# Designing an antibody Fv against a Nocardia ESAT-6-like protein

The target is an ESAT-6-like protein from Nocardia: MSTPEPAVSADLEQVKALGVTALGIANQCRDGLTALEADVREVLEGWTGNNSDAFSAGWDEFHQGAVEVWDALVELASKLGVTADTLRTTDQTSATGTSLNMT

The starting Fv, with heavy (HC) and light (LC) chains each numbered sequentially: VH: QVQLVQSGAEVKKPGASVKVSCKASGYLFDVFYMHWVRQAPGQGLEWMGRIDAYSGSTKYAPRLQDRVTMTRDTSTSTVYMELSSLRSEDTAVYYCARILTAGGLFYYGKIYWGQGTTVTVSS VL: DVVMTQSPLSLPVTLGQPASISCKSSQSLQFLPSYNLLNWFQQRPGQSPRRLIYKGSKRDSGVPDRFSGSGSGTDFTLKISRVEAEDVGVYYCMQSYTLPLTFGQGTRLEIK

In silico complex, binder last:
Amino acid sequence: MSTPEPAVSADLEQVKALGVTALGIANQCRDGLTALEADVREVLEGWTGNNSDAFSAGWDEFHQGAVEVWDALVELASKLGVTADTLRTTDQTSATGTSLNMT
Amino acid sequence: QVQLVQSGAEVKKPGASVKVSCKASGYLFDVFYMHWVRQAPGQGLEWMGRIDAYSGSTKYAPRLQDRVTMTRDTSTSTVYMELSSLRSEDTAVYYCARILTAGGLFYYGKIYWGQGTTVTVSS
Amino acid sequence: DVVMTQSPLSLPVTLGQPASISCKSSQSLQFLPSYNLLNWFQQRPGQSPRRLIYKGSKRDSGVPDRFSGSGSGTDFTLKISRVEAEDVGVYYCMQSYTLPLTFGQGTRLEIK
């Protein structure tokens, strides 16, 4: 079949572009969380007391939430039809071309 | 479903190189790290390194960094591990494993392993 | 490199009895007061490794609750409350605090 139905055809390019955007955000989030984890580790080294305990609890809660957001972004990209083929055509020459309109 | 399928067993002579492939399917290849871990006969596990499938960035175990090279091909969702200047002590089963981060907290997700590739180095 | 030392290296256990495996690291693995970057893996005969425990004490999905991890800093323990036949295999601790990732030598669990 050479032509999809108009509604599907009109949305497909935009849906894939959204998926590529979601994947780009997911990768930047992963990299940012990795860097933030290192900073948190450094901050907590040698810091003790009630304020350190409160920070640690808050970080654990934040990190759990961040992992859930990561999982959702990856799932969204997958459901929006992002594949290795999609990534080959959009990402290898413009890795920063995906807009990160994070929150 | 997530699968990691590795290339078949290899028999090599000392001084040669081996390149093991790990083909991923069932997930978005580019958002994960791929790690390589080997296990000599009757021995424990040794981490060899990891590659970020997104960027191609690598980190290698210091013991191996002069001899190991990891690459990926996003068009085939495949990671490669090449070990050069082989010695008899490189005889091992080589595993790839999908992990979200290089270490630390971000790997709460499931870890998937390839089936292993036996590399035998004999003179 | 962080050195991980397991004991015992061989652990024969009667079915239905508890088992305990110790792992010591050459440096603290504590990330937060509540958890440590220490993992436990199981490798059944002829199979790839499988993660059981992460963060020192958290069970991975699908891992039976008879497996538990405890300890902090440099001393860690994996416990199996009631050993079953399917638990035969080699158990490894692994630190994920810093690269290179390093494993303990392994503990072979056998049924007497």
């Amino acid at each position: 079949m050479s032509t999809p139905e108009p509604a599907v055809s009109a949305d497909l390019e935009q849906v894939k572009a959204l998926g590529v955007t979601a994947l780009g955000i997911a990768n930047q989030c992963r990299d940012g969380l990795t860097a933030l984890e290192a900073d948190v580790r450094e901050v907590l080294e040698g810091w003790t007391g009630n304020n350190s305990d409160a920070f640690s609890a808050g970080w654990d809660e934040f990190h759990q939430g961040a992992v859930e957001v990561w999982d959702a972004l990856v799932e969204l990209a997958s459901k929006l039809g992002v594949t290795a083929d999609t990534l080959r055509t959009t990402d290898q020459t413009s890795a920063t071309g995906t807009s990160l309109n994070m929150t | 479903q997530v699968q990691l399928v590795q290339s078949g067993a290899e028999v090599k002579k000392p001084g040669a190189s081996v390149k093991v492939s790990c083909k991923a399917s069932g997930y978005l290849f580019d958002v994960f790290y791929m790690h390589w871990v080997r296990q000599a006969p009757g021995q424990g596990l040794e981490w060899m390194g990891r590659i970020d499938a997104y960027s191609g960035s690598t980190k290698y175990a210091p013991r191996l960094q002069d001899r190991v090279t990891m690459t990926r091909d996003t068009s085939t969702s495949t990671v490669y591990m090449e070990l050069s200047s082989l010695r008899s002590e490189d005889t091992a089963v080589y595993y790839c494993a999908r992990i979200l981060t290089a270490g630390g907290l971000f790997y709460y997700g499931k870890i998937y392993w390839g089936q292993g590739t036996t590399v035998t180095v004999s003179s | 490199d962080v050195v991980m030392t397991q004991s015992p290296l061989s652990l024969p256990v009667t079915l239905g009895q508890p088992a305990s495996i110790s792992c010591k690291s050459s440096q603290s693995l504590q990330f937060l007061p509540s958890y440590n970057l220490l993992n436990w893996f199981q490798q059944r005969p002829g199979q790839s490794p499988r993660r059981l425990i992460y963060k020192g004490s958290k069970r991975d999905s699908g891992v039976p609750d008879r497996f538990s991890g405890s300890g902090s800093g440099t001393d860690f323990t994996l416990k199996i409350s009631r050993v079953e036949a399917e638990d035969v295999g080699v158990y490894y601790c692994m630190q994920s605090y810093t690269l290179p990732l390093t494993f303990g030598q392994g503990t072979r669990l056998e049924i007497k």

All structures and binding outcomes here are computed predictions, not measurements.

## HC D30→L

Q: HC D30, in CDR-H1, lies against target L87. What happens when leucine replaces it?

A: The variant ranks higher and becomes the parent sequence, on which further substitutions build. HC L30 touches target L23, A84 and L87, while HC F29 and Y54 gain contacts on the same patch. This nonpolar surface probably suits a hydrocarbon side chain better than a charged one.

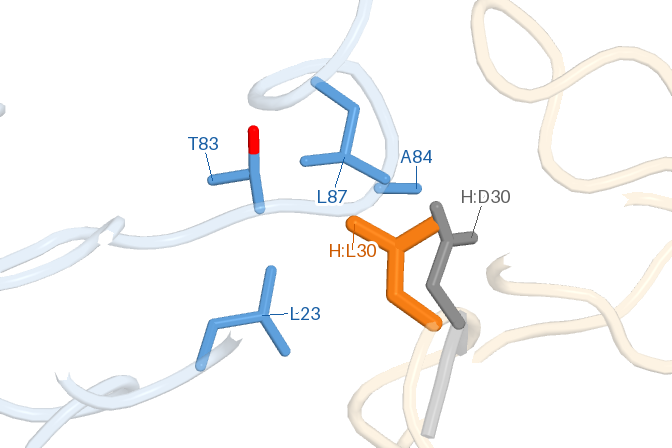
HC D30→L, old side chain gray and new one orange, with target L23, T83, A84 and L87 in blue. Each close-up shows one of several predicted models, with close polar atoms joined by dashes; the text goes by what most predictions agree on, which may be fewer bonds.

## LC S34→Y

Q: LC S34, in CDR-L1, only grazes target D60. How does a bulky tyrosine compare?

A: It scores about the same, so serine stays. The ring rests against target D53, but an added contact need not improve a design.

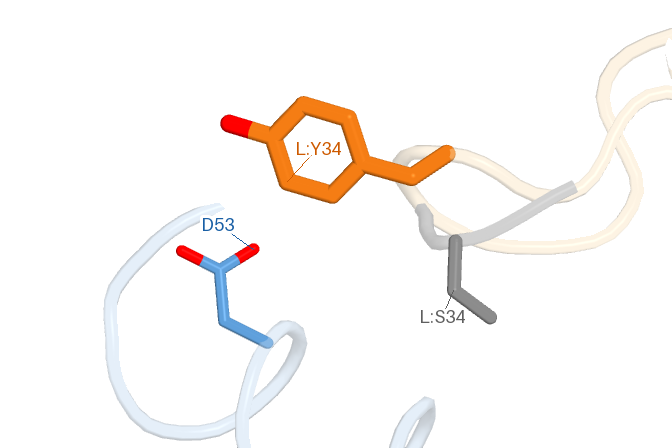
LC S34→Y near target D53, with the old binder superimposed on the new pose.

## HC L30→G and LC F31→L

Q: HC L30 touches target L23, A84 and L87, while LC F31, in CDR-L1, meets target E37, V40, R41 and W59. What if they become glycine and leucine, respectively?

A: The modelled interaction gets weaker, and neither substitution is kept. HC G30 just brushes target N27 and L87, and LC L31 retains only target R41. Lost packing is the likely cause, though the two effects cannot be separated.

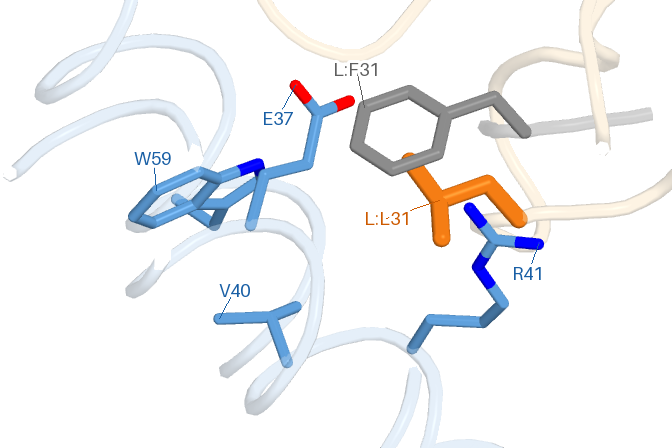
LC F31→L with target E37, V40, R41 and W59.

## HC L28→I

Q: HC L28, in CDR-H1, sits against target V74, V82 and T83. Does switching to its isomer matter?

A: Isoleucine scores below the parent sequence and is dropped. It contacts target L23 and S78 instead, and HC F29 and L30 both lose target A84. Branching nearer the backbone may change how the loop sits.

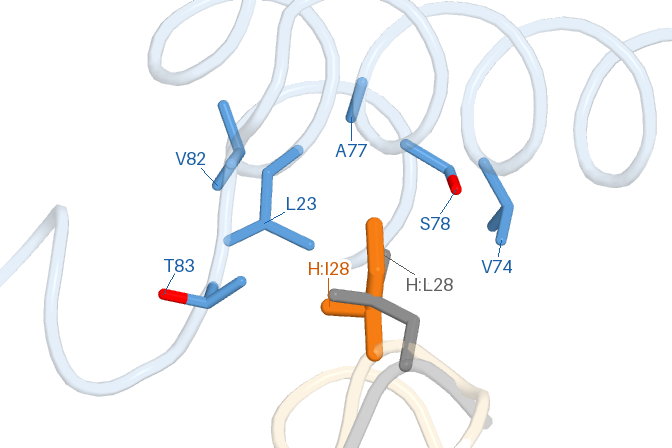
HC L28→I with target L23, V74, S78, V82 and T83.

## HC F106→I

Q: HC F106, in CDR-H3, touches target L33 and V67. What does isoleucine do here?

A: The ranking is essentially unchanged, and phenylalanine remains. Isoleucine makes no consistent target contact, which suggests that the ring's contacts contribute little.

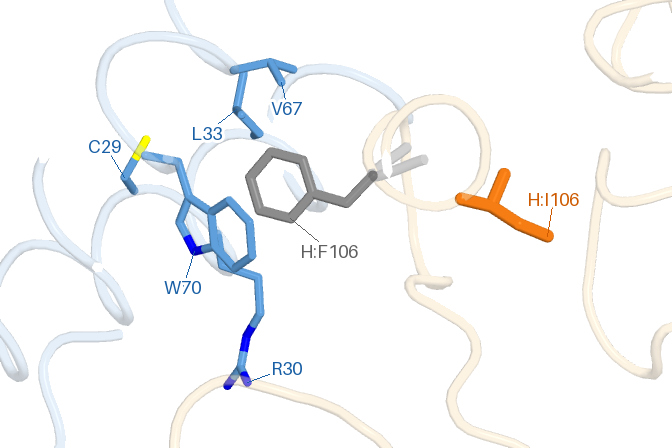
HC F106→I with target R30, L33, V67 and W70.

## LC P33→K

Q: LC P33, in CDR-L1, makes only glancing contact with target S56. How does lysine fare?

A: The substitution is computed to be favorable and joins the parent sequence. LC K33 forms a salt bridge with target D53 and a backbone hydrogen bond with target S56. Nearby, LC L32 reaches target V40, and LC S34 and Y35 gain hydrogen bonds. Both charge pairing and release from proline's backbone constraint may help.

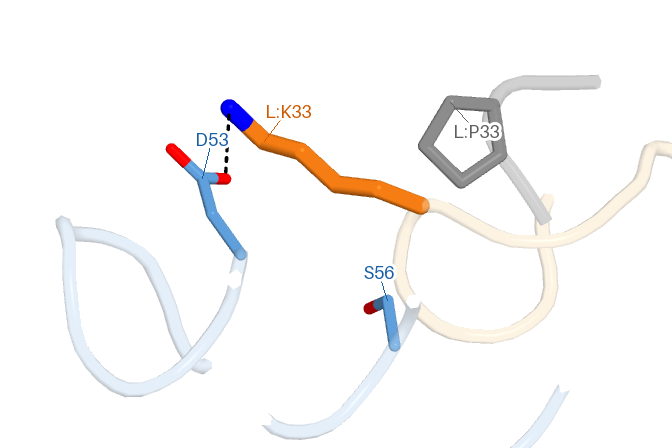
LC P33→K with target D53 and S56.

## HC F29→I

Q: HC F29, in CDR-H1, rests on target A84. What follows from exchanging its ring for isoleucine?

A: The variant ranks lower and is set aside. Isoleucine hardly reaches target A84, and framework residue HC S75 loses target R88. The larger ring may help position this edge of the interface.

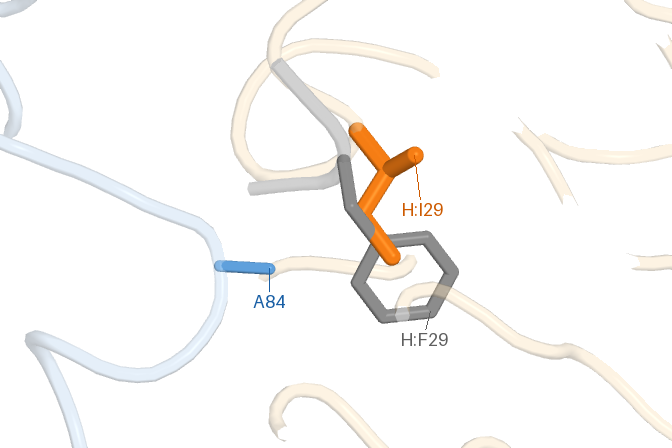
HC F29→I beside target A84.

## HC Y33→R

Q: HC Y33, in CDR-H1, lies against target R30 and hydrogen-bonds to target D31. What is the effect of arginine?

A: By the model, this variant is far less likely to bind, so tyrosine stays. Both contacts disappear, and the new positive charge sits near target R30. Repulsion probably compounds the loss, despite the acidic residue next door.

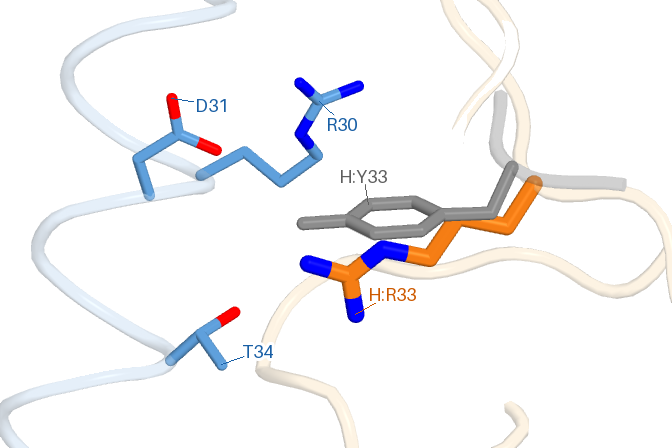
HC Y33→R with target R30, D31 and T34.

## HC G103→E and HC L105→I

Q: In CDR-H3, HC G103 has no stable target contact, and HC L105 makes a backbone hydrogen bond to target E37. What do glutamate and isoleucine, respectively, change?

A: The pair scores about level with the parent sequence and is not adopted. HC E103 only skims target T34, while HC I105 keeps the hydrogen bond and adds packing against target E37. A backbone bond can plausibly tolerate either side chain.

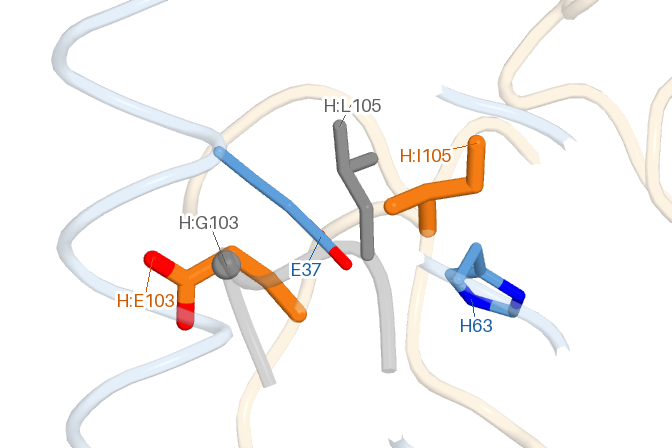
HC L105→I and G103→E with target E37 and H63.

## HC L28→G

Q: HC L28 currently contacts target V82 and T83. What if its side chain is removed?

A: Glycine ranks far lower and is discarded. The model cannot place the binder reliably, so there are no contacts to interpret. Together with the isoleucine result, this suggests that leucine's bulk and shape both matter.

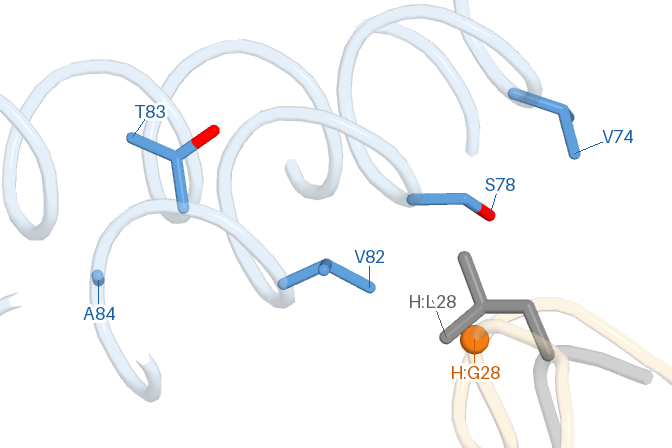
HC L28→G with target V74, S78, V82, T83 and A84.

## HC F106→Q

Q: In the current parent sequence, HC F106 has no persistent target contact. How does polar glutamine compare?

A: It is computed to be unfavorable and is not kept. Glutamine also finds no steady partner. Its CDR-H3 neighbors gain contacts, but HC F29 and L30 lose target A84, and HC Y54 loses target L87. Since isoleucine is tolerated, nonpolar character here may support the pose indirectly.

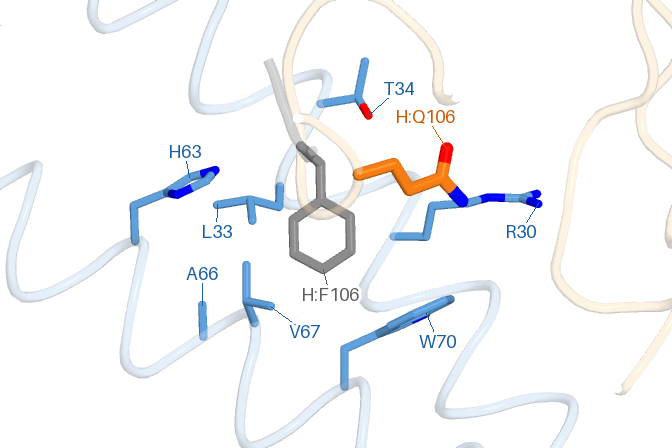
HC F106→Q with target L33, H63, V67 and W70.

## LC L32→E

Q: LC L32, in CDR-L1, nestles among target V40, F55, S56 and W59. What happens with glutamate?

A: The modelled interaction gets weaker, so leucine remains. LC E32 touches target L44 and hydrogen-bonds to target W59, but lies near the negative target D60. Repulsion and the cost of putting charge on a largely nonpolar surface probably outweigh the new bonds.

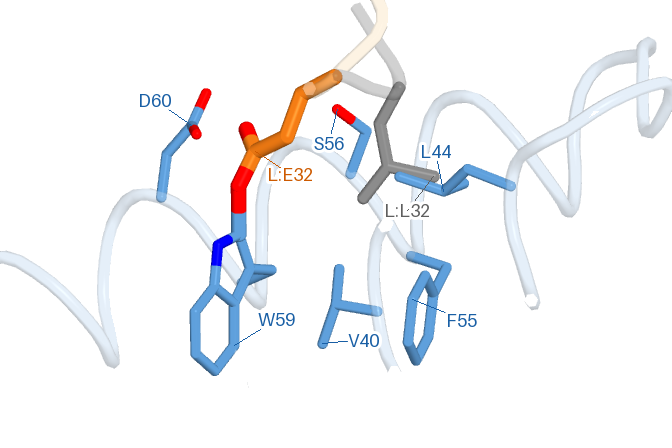
LC L32→E with target V40, L44, F55, S56, W59 and D60.

## HC Y54→E

Q: HC Y54, in CDR-H2, covers target L23, N27 and L87. How does glutamate fare at this position?

A: It scores far below the parent sequence and is dropped. HC E54 forms a salt bridge with target R30, but the ring's packing vanishes, and HC F29 and L30 lose contacts too. The ion pair apparently cannot replace this hydrophobic cluster.

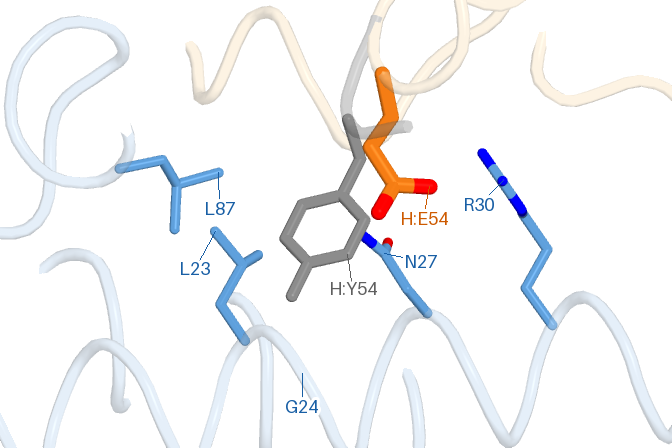
HC Y54→E with target L23, N27, R30 and L87.

## HC F32→M

Q: HC F32, in CDR-H1, leans on target W70. What does methionine do in its place?

A: The substitution is computed to be strongly unfavorable, and phenylalanine stays. Methionine holds no steady contact, HC V31 loses its backbone hydrogen bond to target R30, and HC L28 and F29 lose packing. The rigid ring may brace the whole loop in a way a flexible chain cannot.

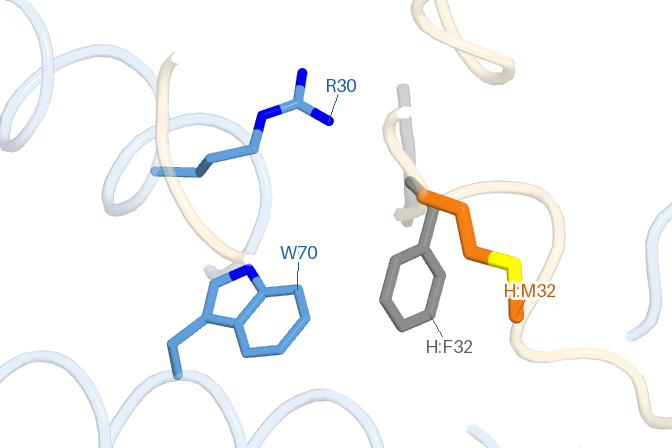
HC F32→M with target R30 and W70.

## HC V31→A and HC F106→W

Q: HC V31, in CDR-H1, touches target W70 and V74 and makes a backbone hydrogen bond to target R30, while HC F106 lacks a stable partner. What comes of alanine at the first and tryptophan at the second?

A: The variant ranks higher, and both substitutions enter the parent sequence. HC A31 keeps valine's contacts, and HC W106 spreads across target R30, L33, A66, V67 and W70. It is tempting to credit the large ring, but this variant alone cannot assign the gain.

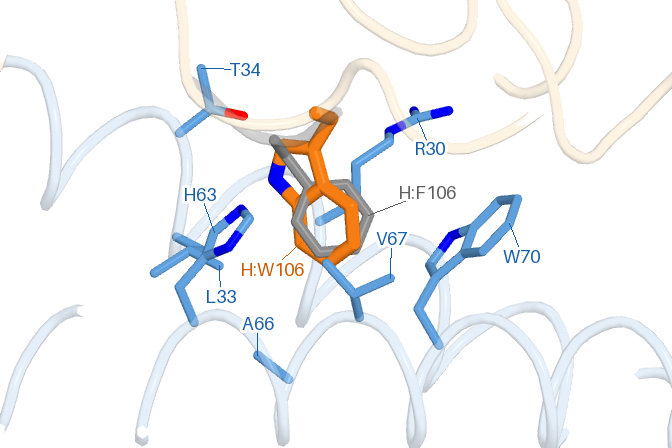
HC F106→W with target R30, L33, A66, V67 and W70.

## HC W106→F

Q: HC W106 contacts target R30, L33, A66, V67 and W70. What if phenylalanine returns while HC A31 stays?

A: The ranking hardly moves, and the parent sequence keeps tryptophan. Phenylalanine holds none of those contacts steadily, so they appear to add little. That points to HC V31→A as the likelier source of the previous gain, although its unchanged contacts do not explain why.

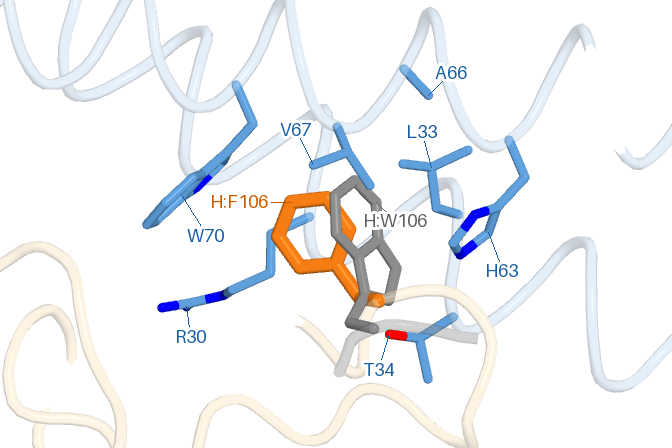
HC W106→F with target R30, L33, A66, V67 and W70.

## The final design and what the predictions favor

The best design carries HC D30→L, V31→A and F106→W, plus LC P33→K. It ranks far higher than the start, with moderate confidence in its predicted interface.

Its sequence: VH: QVQLVQSGAEVKKPGASVKVSCKASGYLFLAFYMHWVRQAPGQGLEWMGRIDAYSGSTKYAPRLQDRVTMTRDTSTSTVYMELSSLRSEDTAVYYCARILTAGGLWYYGKIYWGQGTTVTVSS VL: DVVMTQSPLSLPVTLGQPASISCKSSQSLQFLKSYNLLNWFQQRPGQSPRRLIYKGSKRDSGVPDRFSGSGSGTDFTLKISRVEAEDVGVYYCMQSYTLPLTFGQGTRLEIK

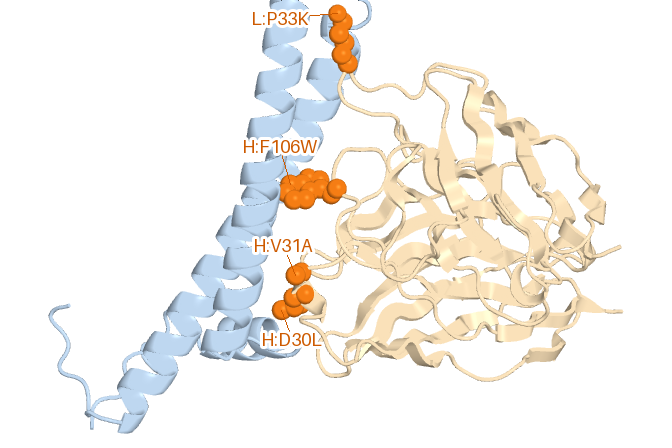
The final complex, target pale blue and binder pale orange, with side chains that differ from the start as orange spheres.

The predictions favor hydrophobic packing centered on CDR-H1. Leucine at HC 28 covers target V74, V82 and T83, while HC F29, L30 and Y54 share the patch formed by target L23, A84 and L87. Around target W70 and R30, the preference is for aromatic HC F32 and Y33, and probably a small alanine at HC 31. HC D52 also pairs with target R30, though no variant tests it. HC 106 accepts several nonpolar side chains.

In CDR-L1, the predictions favor leucine at LC 32 against target V40 and W59, and lysine at LC 33 opposite target D53. The ring of LC F31 may matter too, but it is never changed alone.

They disfavor acidic residues on the nonpolar patches, positive charge at HC 33 beside target R30, glutamine at HC 106, and shrinking or reshaping HC L28, F29 or F32, even when the replacement is also hydrophobic.